Scientist: The target is a DUF7716 domain-containing protein from Oscillospiraceae: MENMQITTIKDALINAPNLLWSDSLFLPDTLIWELETKAVICDPDDVESEDDEIPQIAKEMGLPLSIGIQDIQQVMDNARQQVEDCSIEQLFEAFLYYYDNDAFIEF

The starting nanobody, numbered sequentially like the target, is: QVQLVESGGGLVQPGGSLRLSCAASGSTFRLYSRGWYRQAPGKQRELVAHITSGKREIYADSVKGRFTISRDNAKNTVYLQMNSLKPEDTAVYYCNELTYPFGSSGGITGRYYESWGQGTQVTVSS

This is the structural model for those sequences.
């Protein structure tokens, strides 16, 4: 039970410092992600069989995309180093930019 | 305001190919997704393909392997290469852009804007 967490993008970004770095955030393969987009945090290696590529909960919720929690933590830290008192909107922009570009945003 | 200029539609035989183009002007936002929806008579508009500013490609299942989306940043233009066309692909194809206007003085936080082209007819018929 503690090895998985149903969440939103917003809560994952806000709580990133307290999340286990070895977990991943699982996300839907849709055009638009919003702050309230549902997601799952879990160990990406916690699969039901050797042939599975992602955890069962991620498959069941239709969440085939992922990003490591360590990456999210680094993105949030980078954003906060650039802007004191980052808003959730700035954190979200930094997250989206990183996911699309594999690079930190510059504000 | 993003303006989308479409080109490339037409009449083609089954098995043929067409290339659609969609150029954008006016927008400088860093985070966007652009592509096409299509609408056949009597049907709902449906996603065909999109490409994000970070080059993530999204396809409808019905076009995977036949259609390829690509982007030319210098021309601010996306292209849809349509191969192995079928009568079922007959529709009006609408260029569409979804834009996150982060940092815009009039933008509402966490929202995105939608822009639509005027549509171009693709007809696949003998």
């Amino acid at each position: 039970m503690e090895n998985m967490q149903i969440t939103t993008i917003k809560d994952a970004l806000i709580n990133a410092p307290n999340l286990l770095w070895s977990d991943s955030l699982f996300l839907p393969d849709t055009l638009i992600w919003e702050l309230e987009t549902k997601a799952v945090i879990c160990d990406p290696d916690d699969v039901e069989s050797e042939d599975d590529e992602i955890p069962q909960i991620a498959k069941e919720m239709g969440l085939p995309l992922s990003i490591g929690i360590q990456d999210i933590q680094q993105v949030m830290d980078n954003a906060r180093q650039q802007v004191e008192d980052c808003s959730i909107e700035q954190l979200f922009e930094a997250f989206l930019y990183y996911y699309d570009n594999d690079a930190f945003i510059e504000f | 305001q993003v303006q989308l200029v479409e080109s490339g539609g037409g009449l083609v035989q089954p098995g043929g190919s067409l290339r659609l183009s969609c150029a954008a002007s006016g927008s400088t936002f860093r985070l966007y997704s652009r592509g096409w929806y299509r609408q056949a008579p009597g049907k709902q508009r449906e996603l065909v393909a999109h490409i994000t500013s970070g080059k993530r490609e999204i396809y409808a299942d019905s076009v995977k392997g036949r259609f390829t989306i690509s982007r030319d940043n210098a021309k601010n233009t996306v292209y849809l290469q349509m191969n192995s066309l079928k009568p079922e692909d007959t529709a009006v194809y609408y260029c569409n852009e979804l834009t996150y206007p982060f940092g815009s003085s009039g933008g509402i936080t966490g929202r995105y804007y939608e822009s639509w082209g005027q549509g171009t007819q693709v007809t696949v018929s003998s």

Colleague: All structures and binding outcomes here are predicted, not measured.

Scientist: The first trial is G54->Y, at a binder CDR2 glycine that grazes target D100 and N101. Does the variant hold the target more tightly?

Colleague: Seemingly not; its predicted grip loosens greatly, and no reliable complex emerges. There may be no room for a ring here.

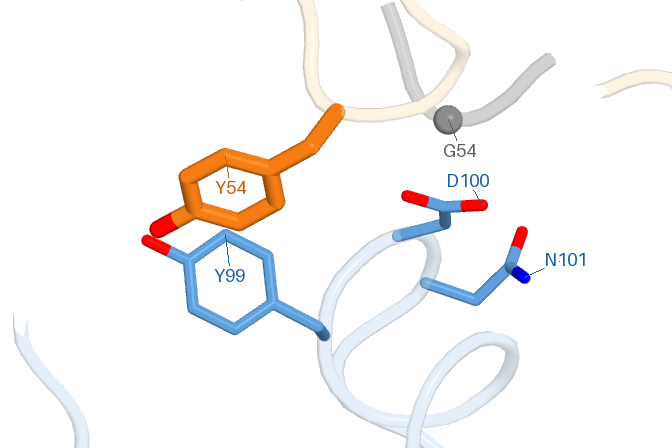
G54->Y near target Y99, D100 and N101, with the old side chain gray, the new one orange and target residues blue. Each close-up shows one of several predicted models, with close polar atoms joined by dashes; some don't hold up in repeat predictions, and the text doesn't count them.

Scientist: Next is L31->I/Y100->R/P101->I. Binder L31 rests on target E93, L96 and Y97. Binder Y100 lies against target I32, F92 and L96 and hydrogen-bonds to W33's backbone, while binder P101 has no stable contact. Tell me if this compromises binding.

Colleague: Yes, predicted binding is compromised. Neither isoleucine engages the target steadily, and the arginine keeps the tyrosine's contacts except target I32. Lost hydrophobic packing is a plausible cause.

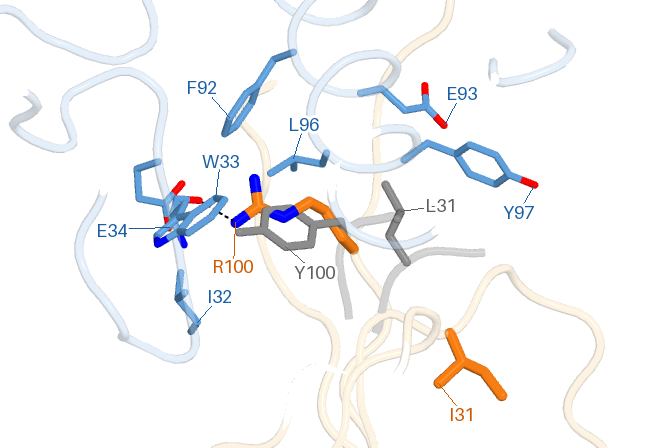
Y100->R and L31->I near target I32, F92, L96 and Y97.

Scientist: Binder S53 only brushes target D100 and N101. Does S53->Y weaken or strengthen binding?

Colleague: It greatly strengthens predicted binding and becomes the parent sequence. The tyrosine nestles against target I32, W33, L96 and D100 and hydrogen-bonds to W33's backbone. Binder G54's backbone and framework R71 also engage target D100, and binder T52 bonds to target L31's backbone. The ring probably fills space that serine leaves empty, seating CDR2.

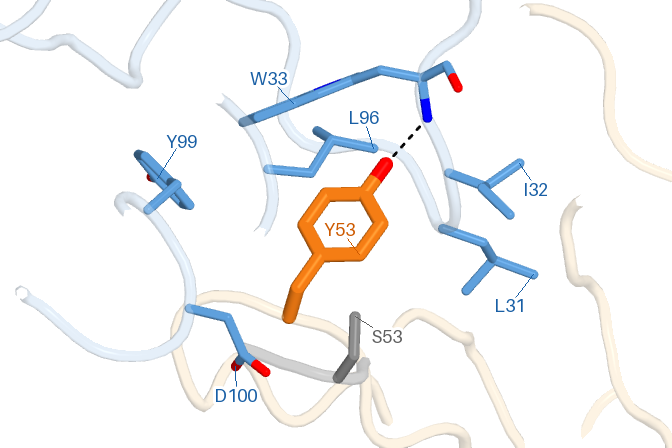
S53->Y among target I32, W33, L96 and D100.

Scientist: Binder I108, in CDR3, leans on target F92 and E93. Where does I108->V stand relative to the parent sequence?

Colleague: Behind it in predicted binding. Valine keeps both contacts and adds a backbone hydrogen bond to target E89, while binder G110 loses one to target L35. That exchange doesn't clearly explain the drop.

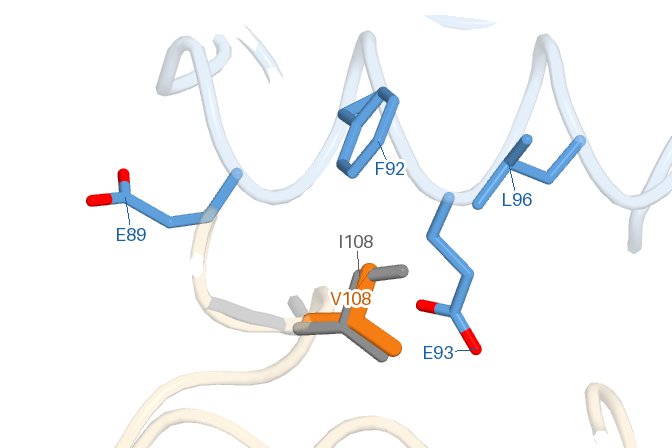
I108->V near target E89, F92 and E93.

Scientist: In K55->G/F102->G/I108->N, binder K55 grazes target D100, binder F102 grazes target E93, and the isoleucine sits as before. Is this a weaker or stronger partner?

Colleague: Stronger, the prediction suggests, so it becomes the parent sequence. The new residues make only glancing contact. Binder Y112 takes over from Y100 in bonding to target W33's backbone, Y100 gains target E93, and binder I58 gains target T30. The loops may settle better with less bulk, though no mutation can be credited alone.

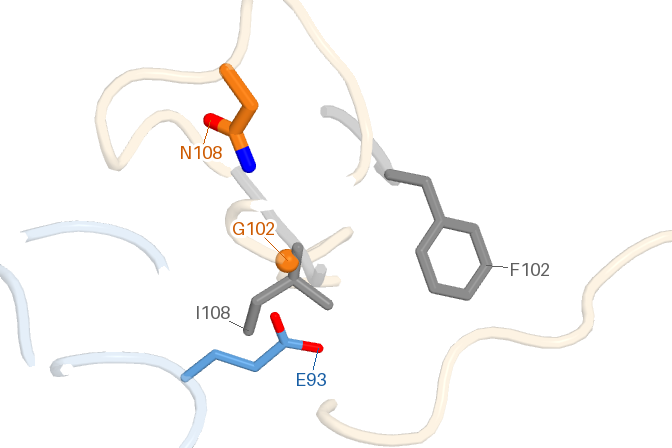
I108->N and F102->G near target E93.

Scientist: Binder G54's backbone bonds to target D100, and binder L98 covers target L31 and I32. Binder Y100 meets target E89, F92, E93 and L96. Following G54->E/L98->F/Y100->R, how does binding compare?

Colleague: It is predicted to be far worse, with no dependable placement. Glutamate may be crowded or repelled beside target D100, but the other mutations could contribute.

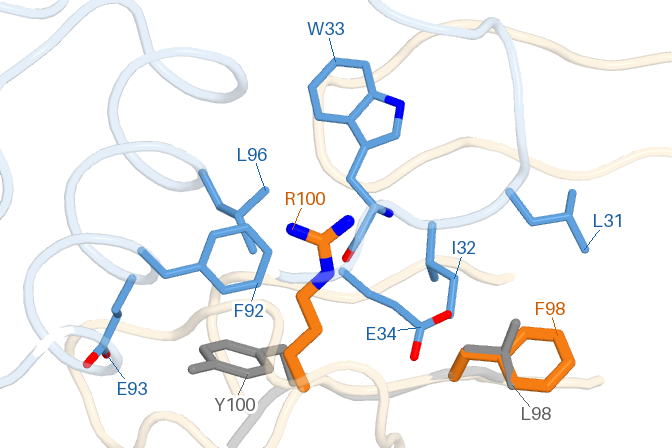
Y100->R and L98->F near target L31, I32, F92 and L96.

Scientist: Now L31->V/S33->K/Y53->K. Binder L31 rests on target E93, L96 and Y97, binder S33 bonds to target L31's backbone, and binder Y53 meets target I32 and L96. Does this variant grip more tightly?

Colleague: Seemingly not; the predicted grip is much looser, and the model can't place it convincingly. Charged lysines probably suit this hydrophobic patch poorly, and valine has less reach than leucine.

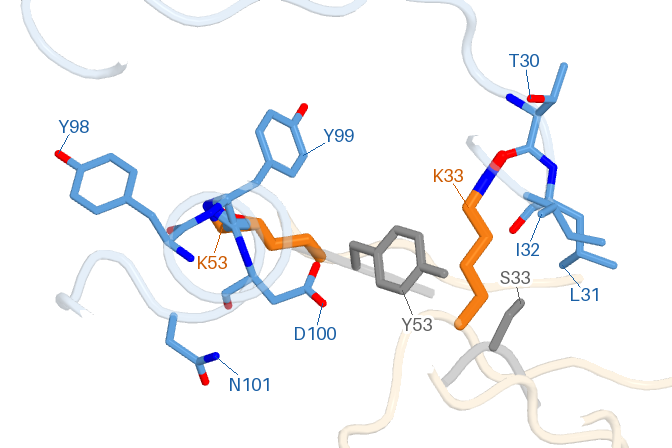
Y53->K and S33->K near target L31, I32 and D100.

Scientist: Y53->R/I58->R/G102->Q replaces that tyrosine, a binder isoleucine lying on target T30 and L31, and a binder glycine skimming target E93. Does it compromise binding?

Colleague: Yes, severely in the prediction, which finds no trustworthy arrangement. Trading two packing residues for charged ones may cost too much hydrophobic contact.

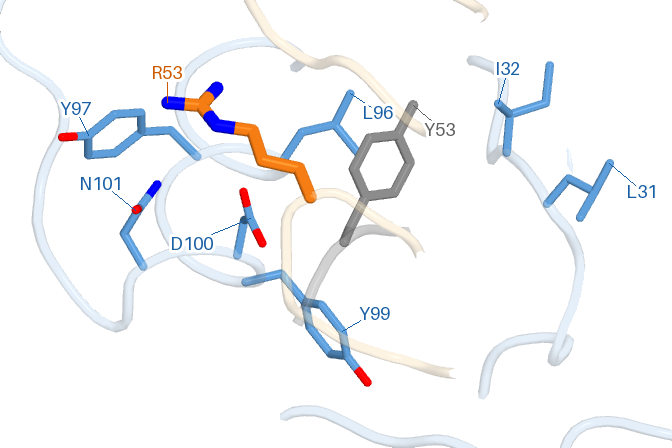
Y53->R near target I32, L96 and D100.

Scientist: Binder F29 and Y113 have no lasting target contact, and binder G103's backbone bonds to target E93. Does F29->S/G103->S/Y113->E weaken or strengthen binding?

Colleague: It strengthens predicted binding, making this the parent sequence. Binder S103 keeps the backbone bond, adds another hydrogen bond to target E93 and touches target F107. A small hydroxyl suits a carboxylate neighbor and may explain the gain, although the other two mutations, still out of contact, could act indirectly.

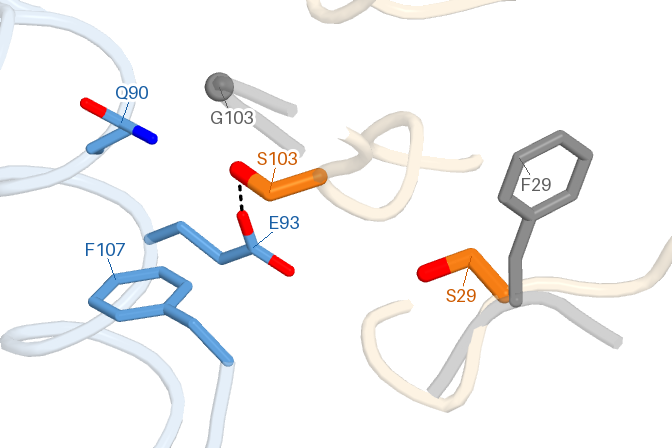
G103->S and F29->S, with target Q90, E93 and F107.

Scientist: Y53->F/S103->D/Y112->H changes that serine and two binder tyrosines. Both touch target I32 and W33 and bond to W33's backbone, and Y53 also reaches target L96 and D100. Where does this stand against the parent sequence?

Colleague: Far behind in predicted binding. The binder shifts: F53 has only a backbone bond to target D100, D103 disengages, H112 makes faint contact, and binder L31 leaves its helical patch. Losing both tyrosine hydroxyls and putting an acid beside target E93 are plausible causes.

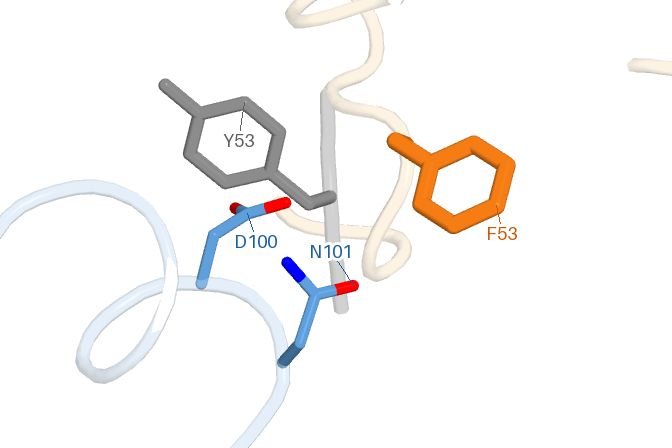
Y53->F near target D100 and N101.

Scientist: Binder R30 leans on target Y97, while binder P101 and G110 skim target E93 and E89, respectively. Is R30->F/P101->V/G110->Y a weaker or stronger partner?

Colleague: Much weaker, by prediction, with no credible docking. The contacts don't show why, though replacing proline and glycine could reshape CDR3.

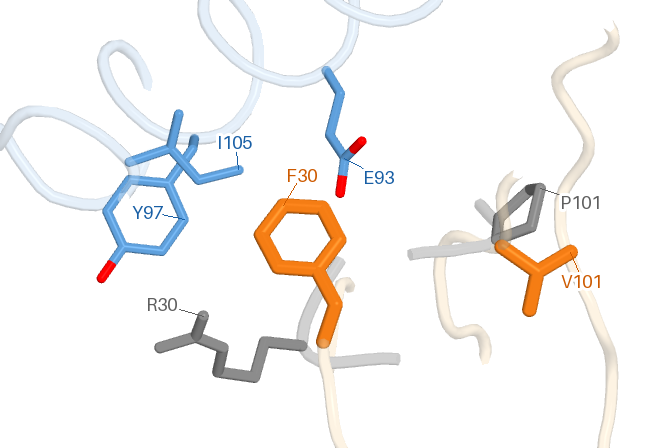
R30->F and P101->V near target E93, Y97 and I105.

Scientist: L98->Y/P101->S/G110->R alters the same proline and glycine, plus the binder leucine over target L31 and I32. How does binding compare afterward?

Colleague: It is predicted to be far worse, again without a settled complex. Both aromatic replacements at binder 98 fare badly, hinting at limited room, but neither comes alone.

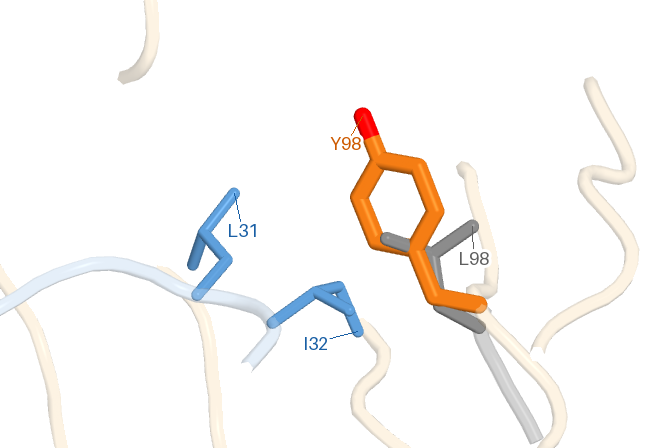
L98->Y near target L31 and I32.

Scientist: Consider R30->I/L31->D/Y53->L. Binder R30 touches target Y97, binder L31 touches target E93, L96 and Y97, and binder Y53 spans target I32, W33, L96 and D100. Does the variant hold on more tightly?

Colleague: Seemingly not; its predicted hold weakens sharply. Binder I30 takes over the old leucine's patch, and D31 merely grazes target D100. Binder L53 meets target W33, Y99 and D100 without tyrosine's hydrogen bond, and binder S33, H50 and T52 release target L31. Aspartate probably suits this partly oily, partly acidic surface poorly.

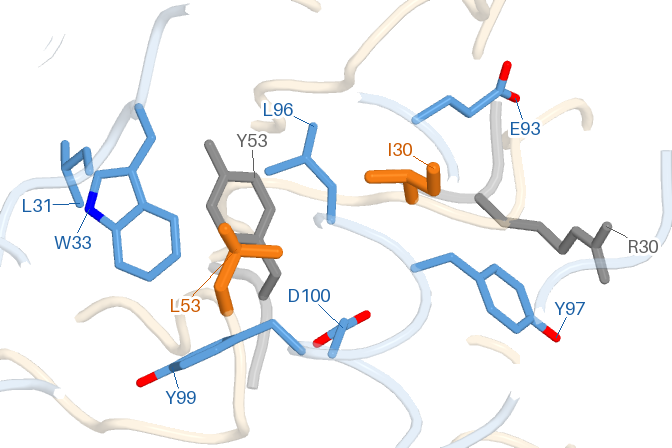
Y53->L and R30->I near target W33, L96, Y97 and D100.

Scientist: Tell me if Y53->R alone compromises binding, given the tyrosine's packing and its bond to target W33's backbone.

Colleague: Yes, predicted binding suffers greatly. Arginine touches target W33 and forms a salt bridge with D100, but loses I32, L96 and the backbone bond. Binder S33 and T52 also lose their bonds to target L31. Charge pairing apparently can't replace the ring's fit.

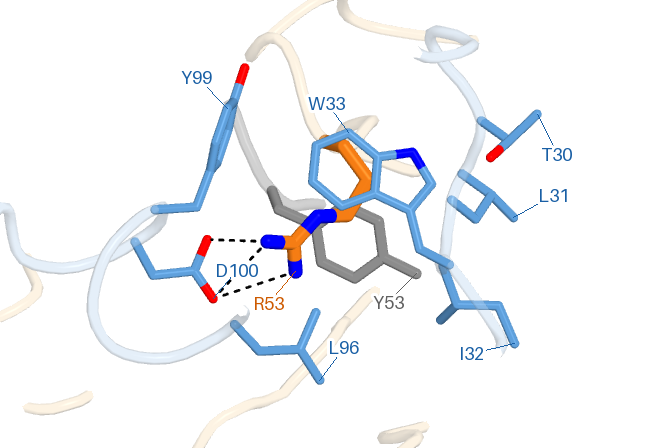
Y53->R among target I32, W33, L96 and D100.

Scientist: Binder G54 bonds through its backbone to target D100. Does G54->F weaken or strengthen binding?

Colleague: It weakens predicted binding drastically, leaving no well-defined complex. Together with the tyrosine and glutamate variants, this suggests the turn needs glycine's small size or backbone freedom.

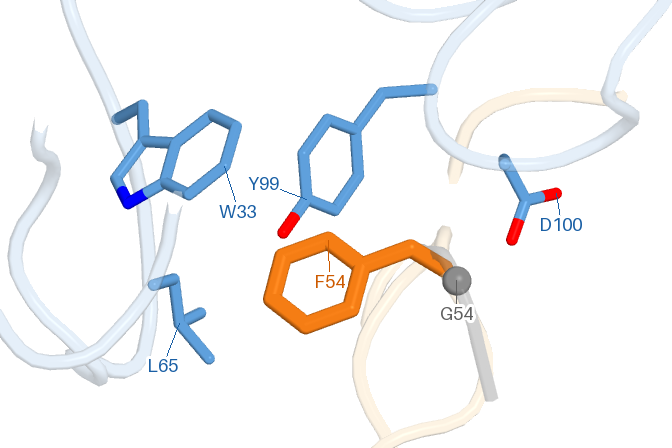
G54->F near target W33, L65, Y99 and D100.

Scientist: Binder L31 rests on target E93, L96 and Y97, I58 on target T30 and L31, and S103 on target E93 and F107. Where does L31->K/I58->V/S103->G stand relative to the parent sequence?

Colleague: Far behind, says the prediction, and its placement is uncertain. Glycine at 103 is tolerated in earlier designs, so suspicion falls more on the lysine or valine, either of which could disrupt hydrophobic packing.

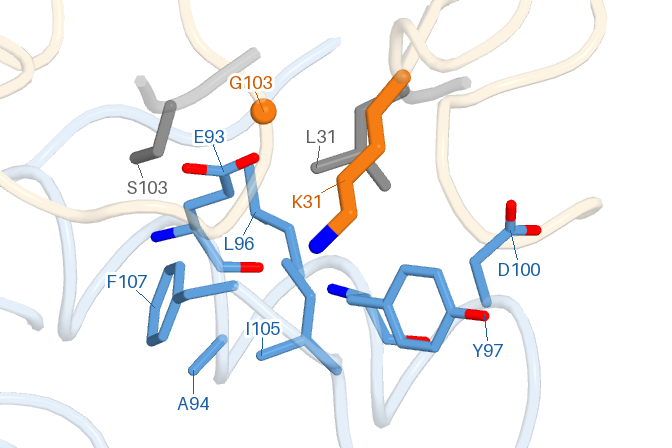
L31->K and S103->G near target E93, L96, Y97 and F107.

Scientist: Binder G102 only skims target E93. Is G102->V a weaker or stronger partner?

Colleague: Much weaker, it appears from the model. Valine makes no lasting contact, binder Y53 loses target W33, and binder S33 loses its bond to target L31. Earlier designs accommodate phenylalanine here, so size alone seems an unlikely cause; valine's branching may distort the present loop.

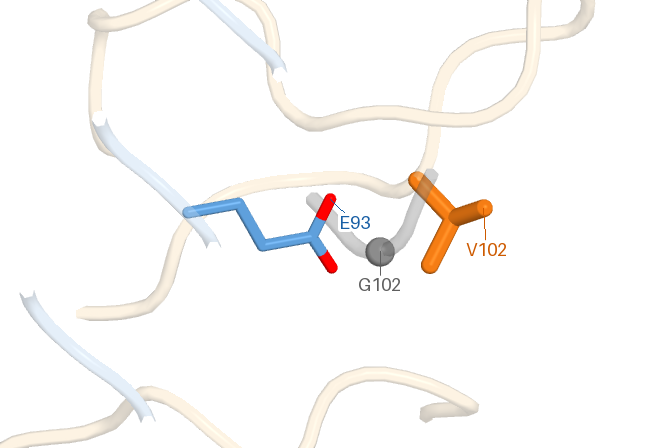
G102->V near target E93.

Scientist: S33->T/Y53->L/R56->N replaces the binder serine bonded to target L31's backbone and the tyrosine spanning target I32, W33, L96 and D100. Binder R56 pairs with target D29, bonds to T30's backbone and touches W33 and L65. How does binding compare?

Colleague: It is predicted to be far worse, with the binder displaced. Binder T33 keeps its bond and adds packing, L53 lies along target T30 to W33, and N56 has only a hydrogen bond to target D29. Binder L31 loses target E93 and Y97. The shorter side chains may let CDR2 slip toward the target loop, away from the helix.

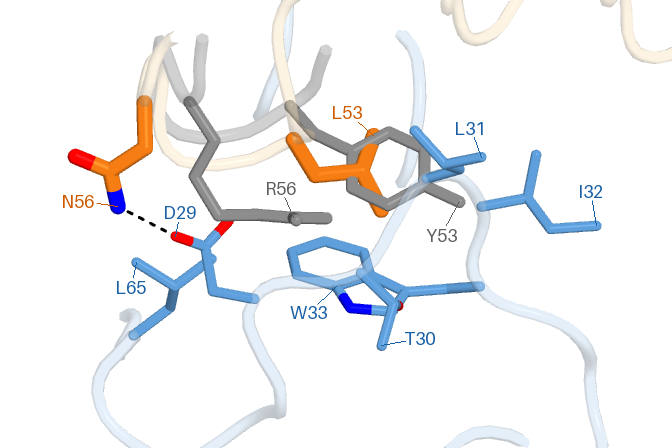
Y53->L and R56->N near target D29, T30, W33 and L65.

Scientist: Which design is best overall?

Colleague: The one from the ninth trial, carrying F29->S/S53->Y/K55->G/F102->G/G103->S/I108->N/Y113->E. It is predicted to bind far better than the start, with a confidently modelled interface: QVQLVESGGGLVQPGGSLRLSCAASGSTSRLYSRGWYRQAPGKQRELVAHITYGGREIYADSVKGRFTISRDNAKNTVYLQMNSLKPEDTAVYYCNELTYPGSSSGGNTGRYEESWGQGTQVTVSS

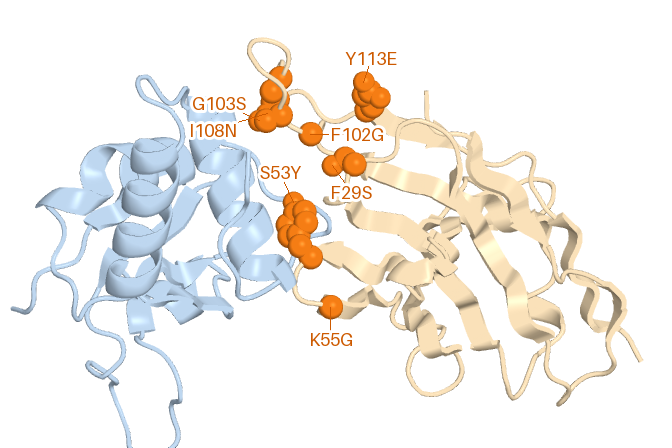
The final complex, target pale blue and binder pale orange, with side chains that differ from the start as orange spheres.

Scientist: What does this target want from a binder?

Colleague: The predictions favor hydrophobic packing on the target's L31 to W33 loop and its helix around F92, L96 and Y97, edged with hydrogen bonds. The clearest preference is binder tyrosine 53, which spans both and bonds to the loop's backbone, beside glycine 54. Binder L31, I58, L98, Y100 and Y112 supply further aliphatic and aromatic packing, though the evidence for them comes from combined mutations.

Around that core, the favored design pairs binder R56 and R71 with target D29 and D100. Small polar binder residues do the rest: S33 and T52 bond to target L31's backbone, and S103 and N108 to target E93. The predictions argue against bulk at binder 54, valine at 102 or 108, and arginine at 53. More tentatively, they discourage charges at other packing positions and acids facing target E93 or D100.